Client: The site mixes greasy leucine, valine and isoleucine side chains with acids, amides and a lysine. How does a binder cover the nonpolar parts without stranding polar groups that give up their water?

Consultant: That is the problem posed by this target, an XRE family DNA-binding transcriptional regulator from Bacillaceae. None of these binders has been made or assayed, so the structures and binding effects are all predictions.

Client: The target sequence is: MIKMELTNRELTRVLIAEQGKNLKEFAQHINISQTYLTQILNGNRHPSPTVANKIAKGLNQQIKDIFTIENFTNDNRLNKLQQGGVRIAERSN

The starting nanobody, our initial reference, is: QVQLQESGGGLVQAGGSLRLSCAVSGITVRNYFMYWYRQAPGKQRELVAIILLNGNTHYADSAKGRFTISRDNTKNTVYLQMDNLKPEDTAVYYCNALRGAGNYWGQGTQVTVSS

Here is the predicted structure of the unmutated complex.
């Protein structure tokens, strides 16, 4: 399954604040739960392309500018990353 | 080929000022989120300042009121003006350009603030 990873979570928090919104208000504005937004911003969850698009649009950003594509494996270490087609994006802080 | 080159570091007494420059080639600075980070020995690299695509700026609490990030799109250069420097500002300062998959770092410039 294709997942999206924020290129920089602190940048995303800054962009939300630039909208004049706290996390609850921003989550409501883009119609996702506050818990889910918080998990994404903490790096505990990587959104689907659909949710990543909601975040990017809410920030007046293009998805490709604040997210990268990450191959997400649900299986253990033995068989998934060695066989992946789509390379995960390098994370930056 | 993208290159970020920091300059302007050095030794300065507490209370002094320095201006760091990050000269950029291979990309246009106005098209990237531009950052200054710093790393003191034995510590994690920490954010100092961001200049956003729209030109708005953001600062870490330790830098607010003393440091100013700016960019000169004509010279393709980003600056960090550092005033009222303190010994705790001693670190290697890094310039970073980030947009999507584009993530580029300079090699850093040493800033040393003596008491």
């Amino acid at each position: 399954m294709i997942k999206m990873e924020l290129t920089n979570r602190e940048l995303t928090r800054v962009l939300i604040a630039e909208q004049g919104k706290n996390l609850k208000e921003f989550a409501q504005h883009i119609n996702i739960s506050q818990t889910y937004l918080t998990q994404i911003l903490n790096g505990n969850r990587h959104p689907s392309p659909t949710v990543a698009n909601k975040i990017a649009k809410g920030l007046n950003q293009q998805i490709k500018d604040i997210f990268t594509i990450e191959n997400f494996t649900n299986d253990n270490r033995l068989n998934k990353l060695q066989q992946g087609g789509v390379r995960i994006a390098e994370r930056s802080n | 080929q993208v290159q970020l080159q920091e300059s302007g570091g050095g030794l300065v007494q507490a209370g002094g000022s320095l201006r760091l420059s990050c000269a950029v080639s291979g990309i246009t600075v106005r098209n990237y989120f531009m950052y200054w980070y710093r790393q003191a020995p034995g510590k994690q690299r920490e954010l100092v300042a961001i200049i956003l695509l729209n030109g708005n700026t953001h600062y870490a609490d330790s830098a607010k009121g003393r440091f100013t990030i700016s960019r000169d799109n004509t010279k393709n250069t980003v600056y960090l003006q550092m005033d009222n420097l303190k010994p705790e500002d001693t670190a290697v300062y890094y310039c970073n350009a980030l947009r999507g998959a584009g993530n580029y770092w300079g090699q850093g410039t040493q800033v040393t603030v003596s008491s």

Numbering is sequential along each chain, and edits always refer to the binder. What does I50D do? Ile50, in CDR2, only grazes the target's Val14.

Consultant: It is expected to reduce affinity sharply, and no reliable binding pose emerges. A charge beside a nonpolar valine probably loses water without finding a partner.

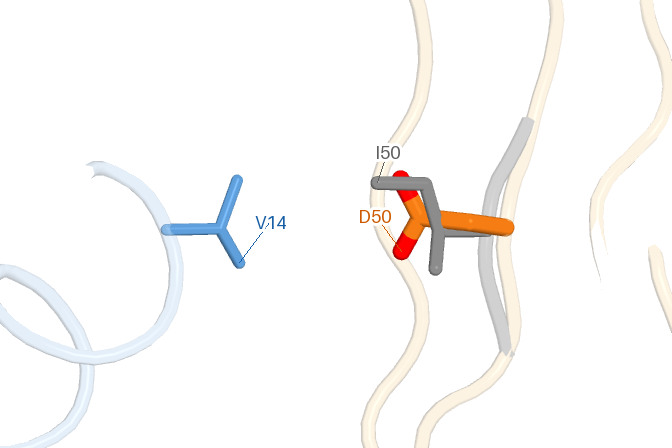
I50D near the target's Val14, with the old side chain in gray, the new one in orange and target residues in blue. These views use one predicted model apiece and draw its polar contacts as dashes; only those that persist from model to model count as bonds in the text.

Client: What about L53K+N56R+N103D? In CDR2, Leu53 brushes target Gln61, and Asn56 packs and hydrogen-bonds with target Glu18. Asn103, in CDR3, has no lasting contact.

Consultant: The modelled interaction gets weaker. The binder shifts, and on the target Lys53 hydrogen-bonds to Gln61 and pairs with Asp65, Arg56 forms a salt bridge with Glu18, and Phe33 reaches Leu15. Asp103 stays unengaged. These apparent gains don't explain the decline.

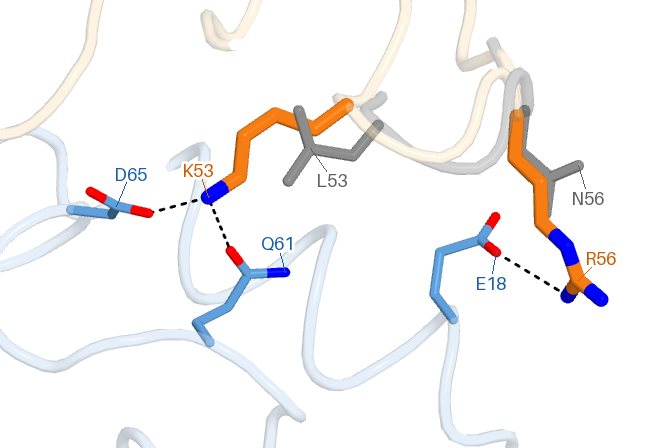
N56R and L53K with target Glu18, Gln61 and Asp65.

Client: And L98F? Leu98, in CDR3, rests against target Thr7 and Asn8.

Consultant: That is expected to hurt. Phenylalanine keeps both contacts, but the binder moves. Ile50 settles onto target Val14, while Phe33 leaves target Ile66 and framework Tyr37 loses its hydrogen bond to target Asn8. The larger ring may fit only at its neighbors' expense.

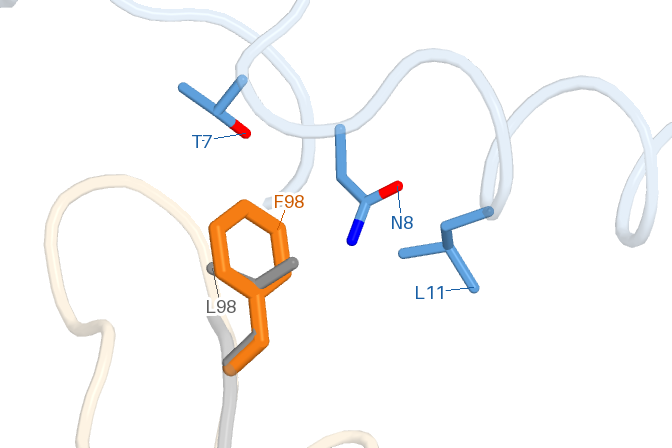
L98F with target Thr7, Asn8 and Leu11.

Client: How does R99Y fare? Arg99, in CDR3, packs and forms a salt bridge with target Asp65, though it also lies near the like charge of target Lys64.

Consultant: The modelled interaction gets much weaker, with no dependable pose. The bridge probably matters more than relief from that repulsion.

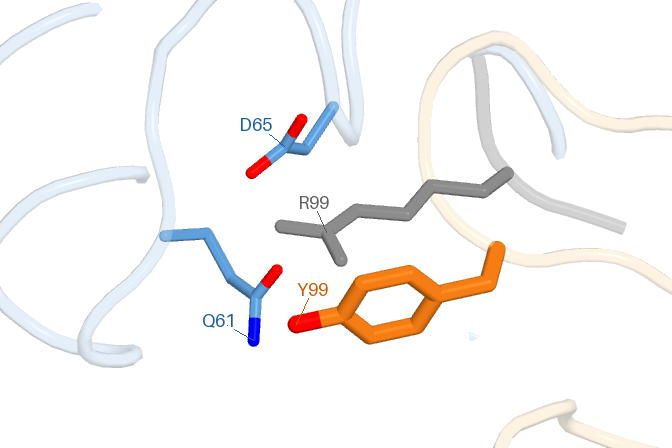
R99Y with target Gln61 and Asp65.

Client: Consider F33W+L53R+L98H. Phe33, in CDR1, covers target Leu11 and Ile66. Leu53 skims target Gln61, and Leu98 lies on target Thr7 and Asn8.

Consultant: This design is expected to enhance affinity and becomes the reference. On the target, Trp33 spans Leu11, Gln61, Asp65 and Ile66, Arg53 hydrogen-bonds to Gln61 and pairs with Asp65, and His98 packs and hydrogen-bonds with Thr7. The pose shifts, costing Tyr37 its hydrogen bond. Broader coverage and better polar matching plausibly outweigh that, but no single edit can take the credit.

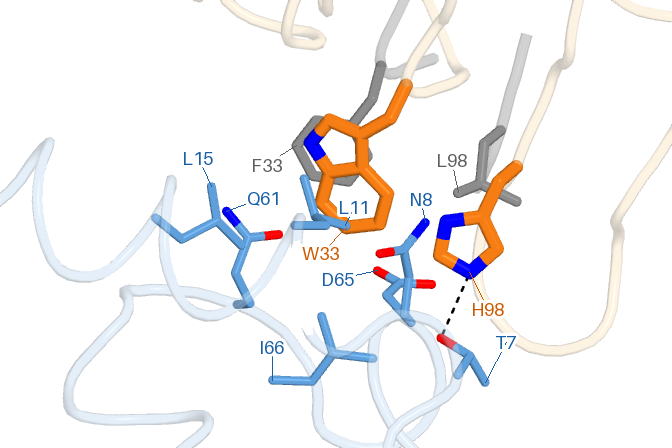
F33W and L98H with target Thr7, Asn8, Leu11, Leu15, Gln61, Asp65 and Ile66.

Client: From there, what of Y35M+H98L+R99Y? Tyr35, in CDR1, hydrogen-bonds to target Asn8, His98 to target Thr7, and Arg99 pairs with target Asp65.

Consultant: Expect it to hurt badly. The prediction finds no convincing pose. Three polar interactions are removed together, although R99Y may suffice, given its effect alone.

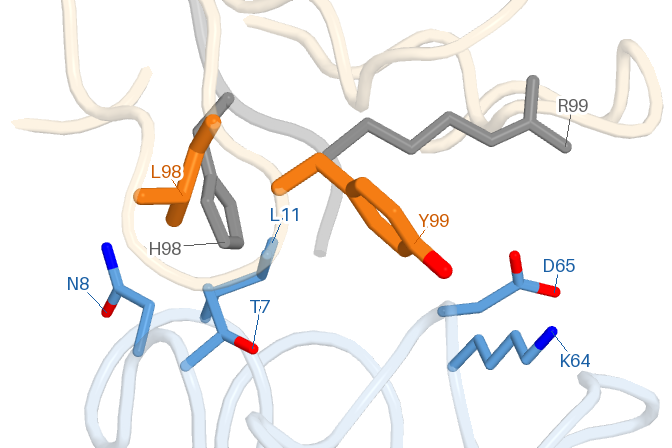
H98L and R99Y with target Thr7, Asn8, Leu11, Lys64 and Asp65.

Client: What happens with L52M+G100A+Y104R? Leu52, in CDR2, sits against target Val14, Leu15 and Glu18. In CDR3, Gly100 makes a backbone-to-backbone hydrogen bond with target Asp65, and Tyr104 has no persistent contact.

Consultant: A large loss of affinity is expected, and the binder's placement is uncertain. Methionine may fit the patch less snugly, or alanine may crowd the backbone contact, but the effects can't be separated.

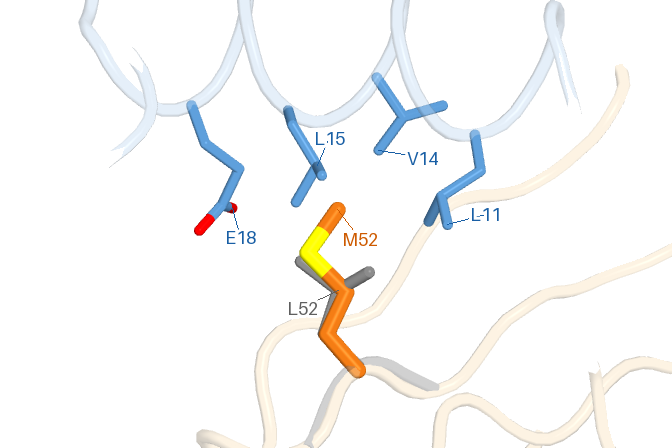
L52M with target Leu11, Val14, Leu15 and Glu18.

Client: And G102R? Gly102, in CDR3, makes no steady contact with the target.

Consultant: The modelled interaction gets much stronger, making this the reference. Arg102 has no steady partner here either, but the binder repositions. Tyr37 regains target Asn8, and framework Arg45 meets target Gln83. Meanwhile Arg53 loses its salt bridge, and His58 loses its packing and hydrogen bond with target Glu18. That exchange doesn't clearly explain the gain. Replacing a flexible glycine may steady the loop.

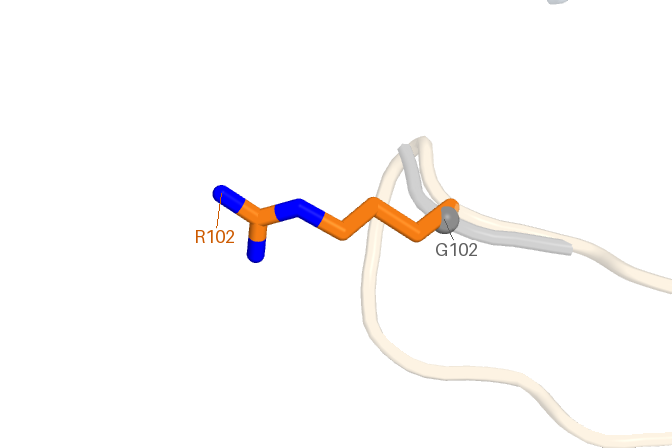
G102R, with no target residue close enough to be drawn.

Client: How about L52I+R53Q+G100Y? Leu52 covers target Val14, Leu15 and Glu18, Arg53 hydrogen-bonds to target Gln61, and Gly100 holds the backbone of target Asp65.

Consultant: This is expected to hurt greatly, leaving no trustworthy pose. A ring where the backbones meet is one suspect, though isoleucine's different branching or the lost charge could contribute.

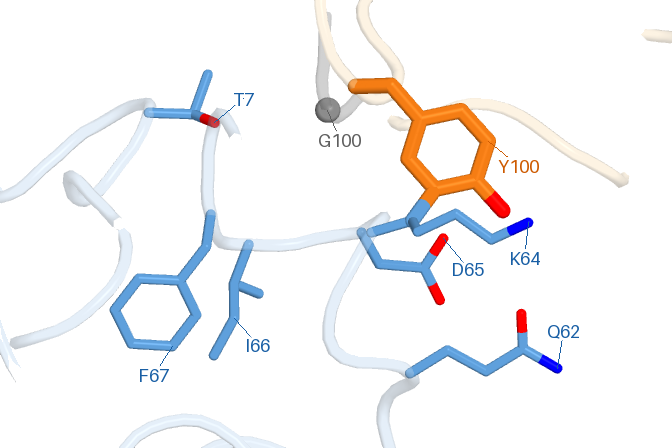
G100Y with target Thr7, Lys64, Asp65 and Ile66.

Client: Take I50T+L52N+R99E. Ile50 lightly touches target Leu11 and Val14, Leu52 lies on the adjoining patch, and Arg99 bridges to target Asp65.

Consultant: Predicted affinity falls steeply, and no pose is well supported. The design likely suffers twice, putting polar groups against nonpolar surface and an acid where it would face another acid.

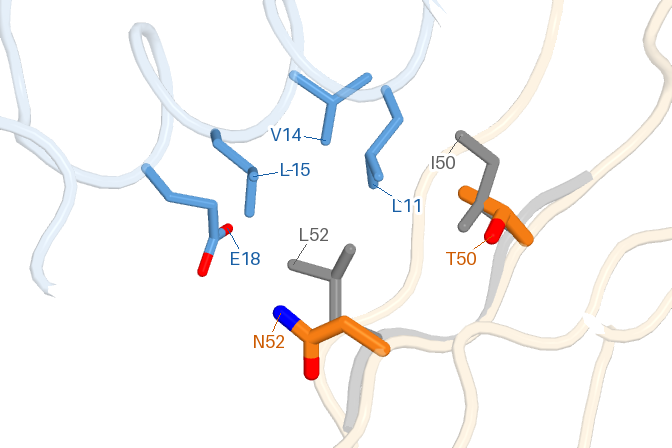
L52N and I50T with target Leu11, Val14, Leu15 and Glu18.

Client: What does G100L do by itself? The glycine's contact is that backbone hydrogen bond to target Asp65.

Consultant: The modelled interaction becomes far weaker. Leu100 still hydrogen-bonds through backbone to Asp65 and even packs against it, but the binder shifts, pulling Trp33 off target Ile66 and Arg45 off target Gln83. A side chain here seems to be accommodated only by disturbing the fit elsewhere.

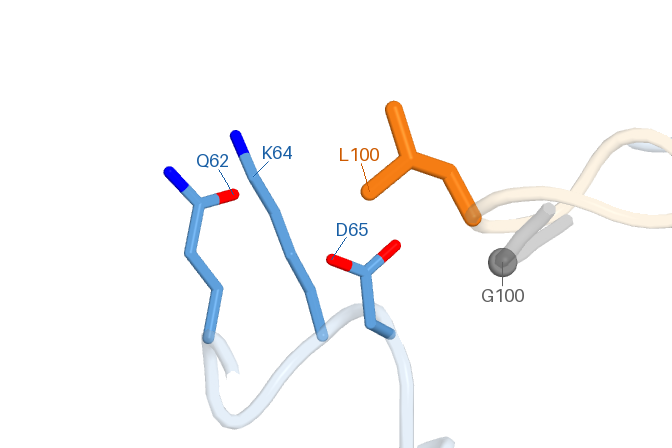
G100L with target Gln62, Lys64 and Asp65.

Client: And Y35W+R99Y+N103G? Tyr35 packs and hydrogen-bonds with target Asn8, Arg99 pairs with target Asp65, and Asn103 just reaches target Arg91.

Consultant: It is expected to reduce affinity heavily, with no credible pose. Tryptophan might crowd Asn8, but the presence of R99Y means we learn little about the other two edits.

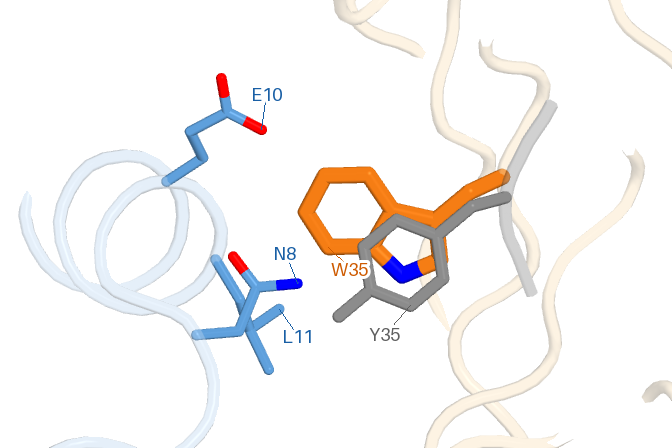
Y35W with target Asn8, Glu10 and Leu11.

Client: What about Y35H+I50V+G100K? On the target, Tyr35 engages Asn8, Ile50 skims Leu11 and Val14, and Gly100 bonds to the Asp65 backbone.

Consultant: The modelled interaction weakens greatly, and the binder finds no settled position. Lysine may intrude where glycine fits, and it brings a positive charge near target Lys64. The other edits' shares are unknown.

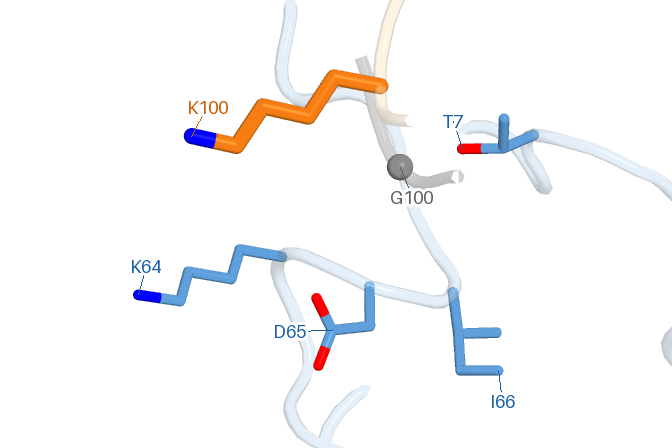
G100K with target Thr7, Lys64, Asp65 and Ile66.

Client: How does Y35L fare? Tyr35 has both packing and a hydrogen bond with target Asn8.

Consultant: It is expected to help, and it becomes the reference. Leu35 hardly reaches Asn8, but the pose adjusts so that Trp33 gains target Leu15, Ile50 target Leu11, and His98 target Asn8, while Arg45 leaves target Gln83. Leucine may let its neighbors seat more closely. Methionine and histidine came only with other edits, so whether they could do likewise is unknown.

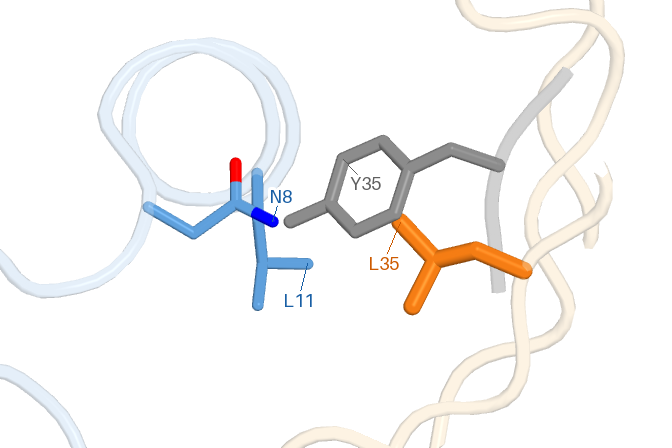
Y35L with target Asn8 and Leu11.

Client: Consider L52N+R99L+G100F. Leu52 covers target Val14, Leu15 and Glu18, while Arg99 and Gly100 hold target Asp65 by side chain and backbone.

Consultant: Affinity is expected to drop a long way, and no pose is reliable. Reduced nonpolar packing, a lost salt bridge and bulk in place of glycine could each contribute.

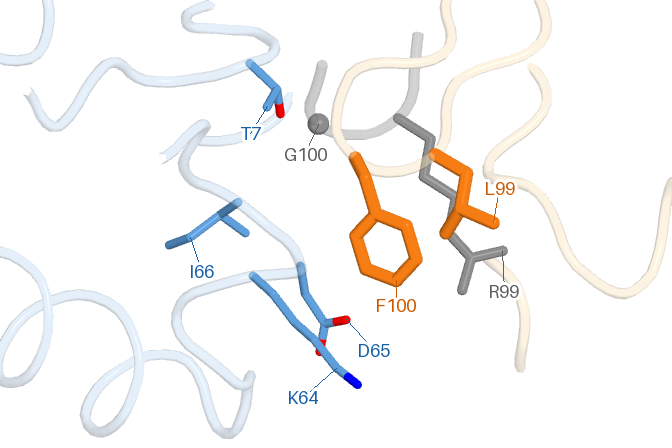
G100F and R99L with target Thr7, Lys64, Asp65 and Ile66.

Client: What does R99Y alone do in this reference? Arg99 still packs and pairs with target Asp65.

Consultant: Here too the modelled interaction gets much weaker. Tyr99 packs against Asp65 and hydrogen-bonds to it, but the binder shifts, and Arg102 loses a salt bridge that it makes to Asp65 in this reference. A neutral hydrogen bond is apparently a poor substitute for those charge pairs.

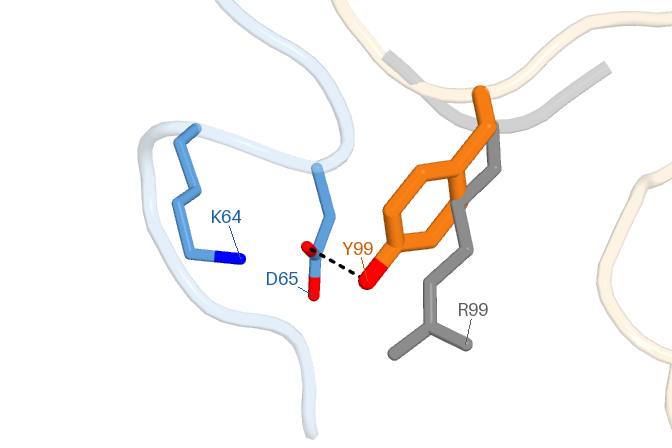
R99Y with target Lys64 and Asp65.

Client: And L52F+R99K+A101Y? Leu52 rests on target Val14, Leu15 and Glu18, Arg99 pairs with target Asp65, and Ala101, in CDR3, brushes target Thr7, Lys64 and Thr68.

Consultant: That is expected to hurt severely, with no clear pose. Lysine keeps the charge, so either arginine's shape matters or the new rings fit poorly. This design can't distinguish the two.

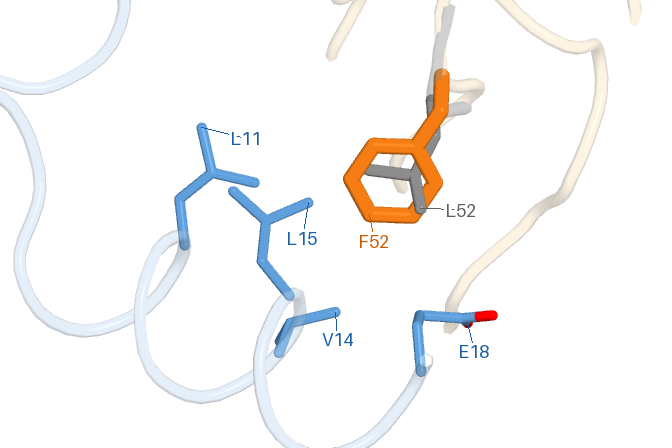
L52F with target Leu11, Val14, Leu15 and Glu18.

Client: Which design is best overall?

Consultant: The one carrying F33W+Y35L+L53R+L98H+G102R. Its interface is confidently modelled, and its predicted binding is far stronger than the start's.

Its sequence is: QVQLQESGGGLVQAGGSLRLSCAVSGITVRNYWMLWYRQAPGKQRELVAIILRNGNTHYADSAKGRFTISRDNTKNTVYLQMDNLKPEDTAVYYCNAHRGARNYWGQGTQVTVSS

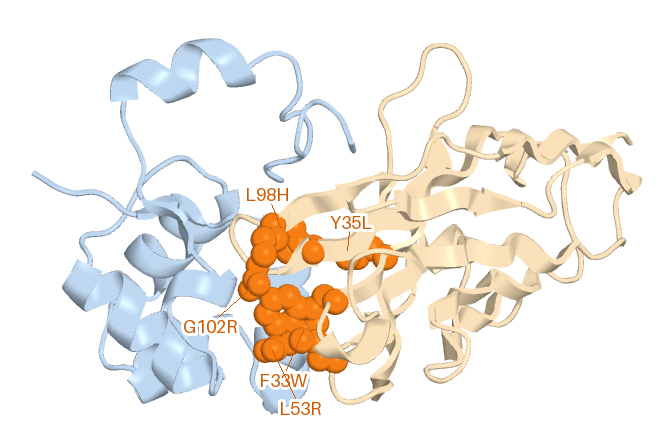
The whole final complex, with the target in pale blue, the binder in pale orange and the side chains that differ from the start as orange spheres.

Client: So what does this target want from a binder?

Consultant: The predictions favor nonpolar cover for the target's Leu11, Val14, Leu15 and Ile66, supplied by the binder's Trp33, Ile50 and Leu52, with leucine preferred over tyrosine at 35. At target Asp65 they favor salt bridges from Arg99 and Arg102, plus a backbone hydrogen bond from Gly100. Around the edge, hydrogen bonds link binder His98 to target Thr7, Tyr37 to Asn8, Arg53 to Gln61 and Asn56 to Glu18.

Single edits argue against aspartate at binder position 50, phenylalanine at 98, tyrosine at 99 and leucine at 100. Every design replacing Leu52, Arg99 or Gly100 does much worse in the predictions, although Leu52 is never changed alone. Avoid judging an edit only by its own contacts, since the modelled fit of its neighbors can matter as much.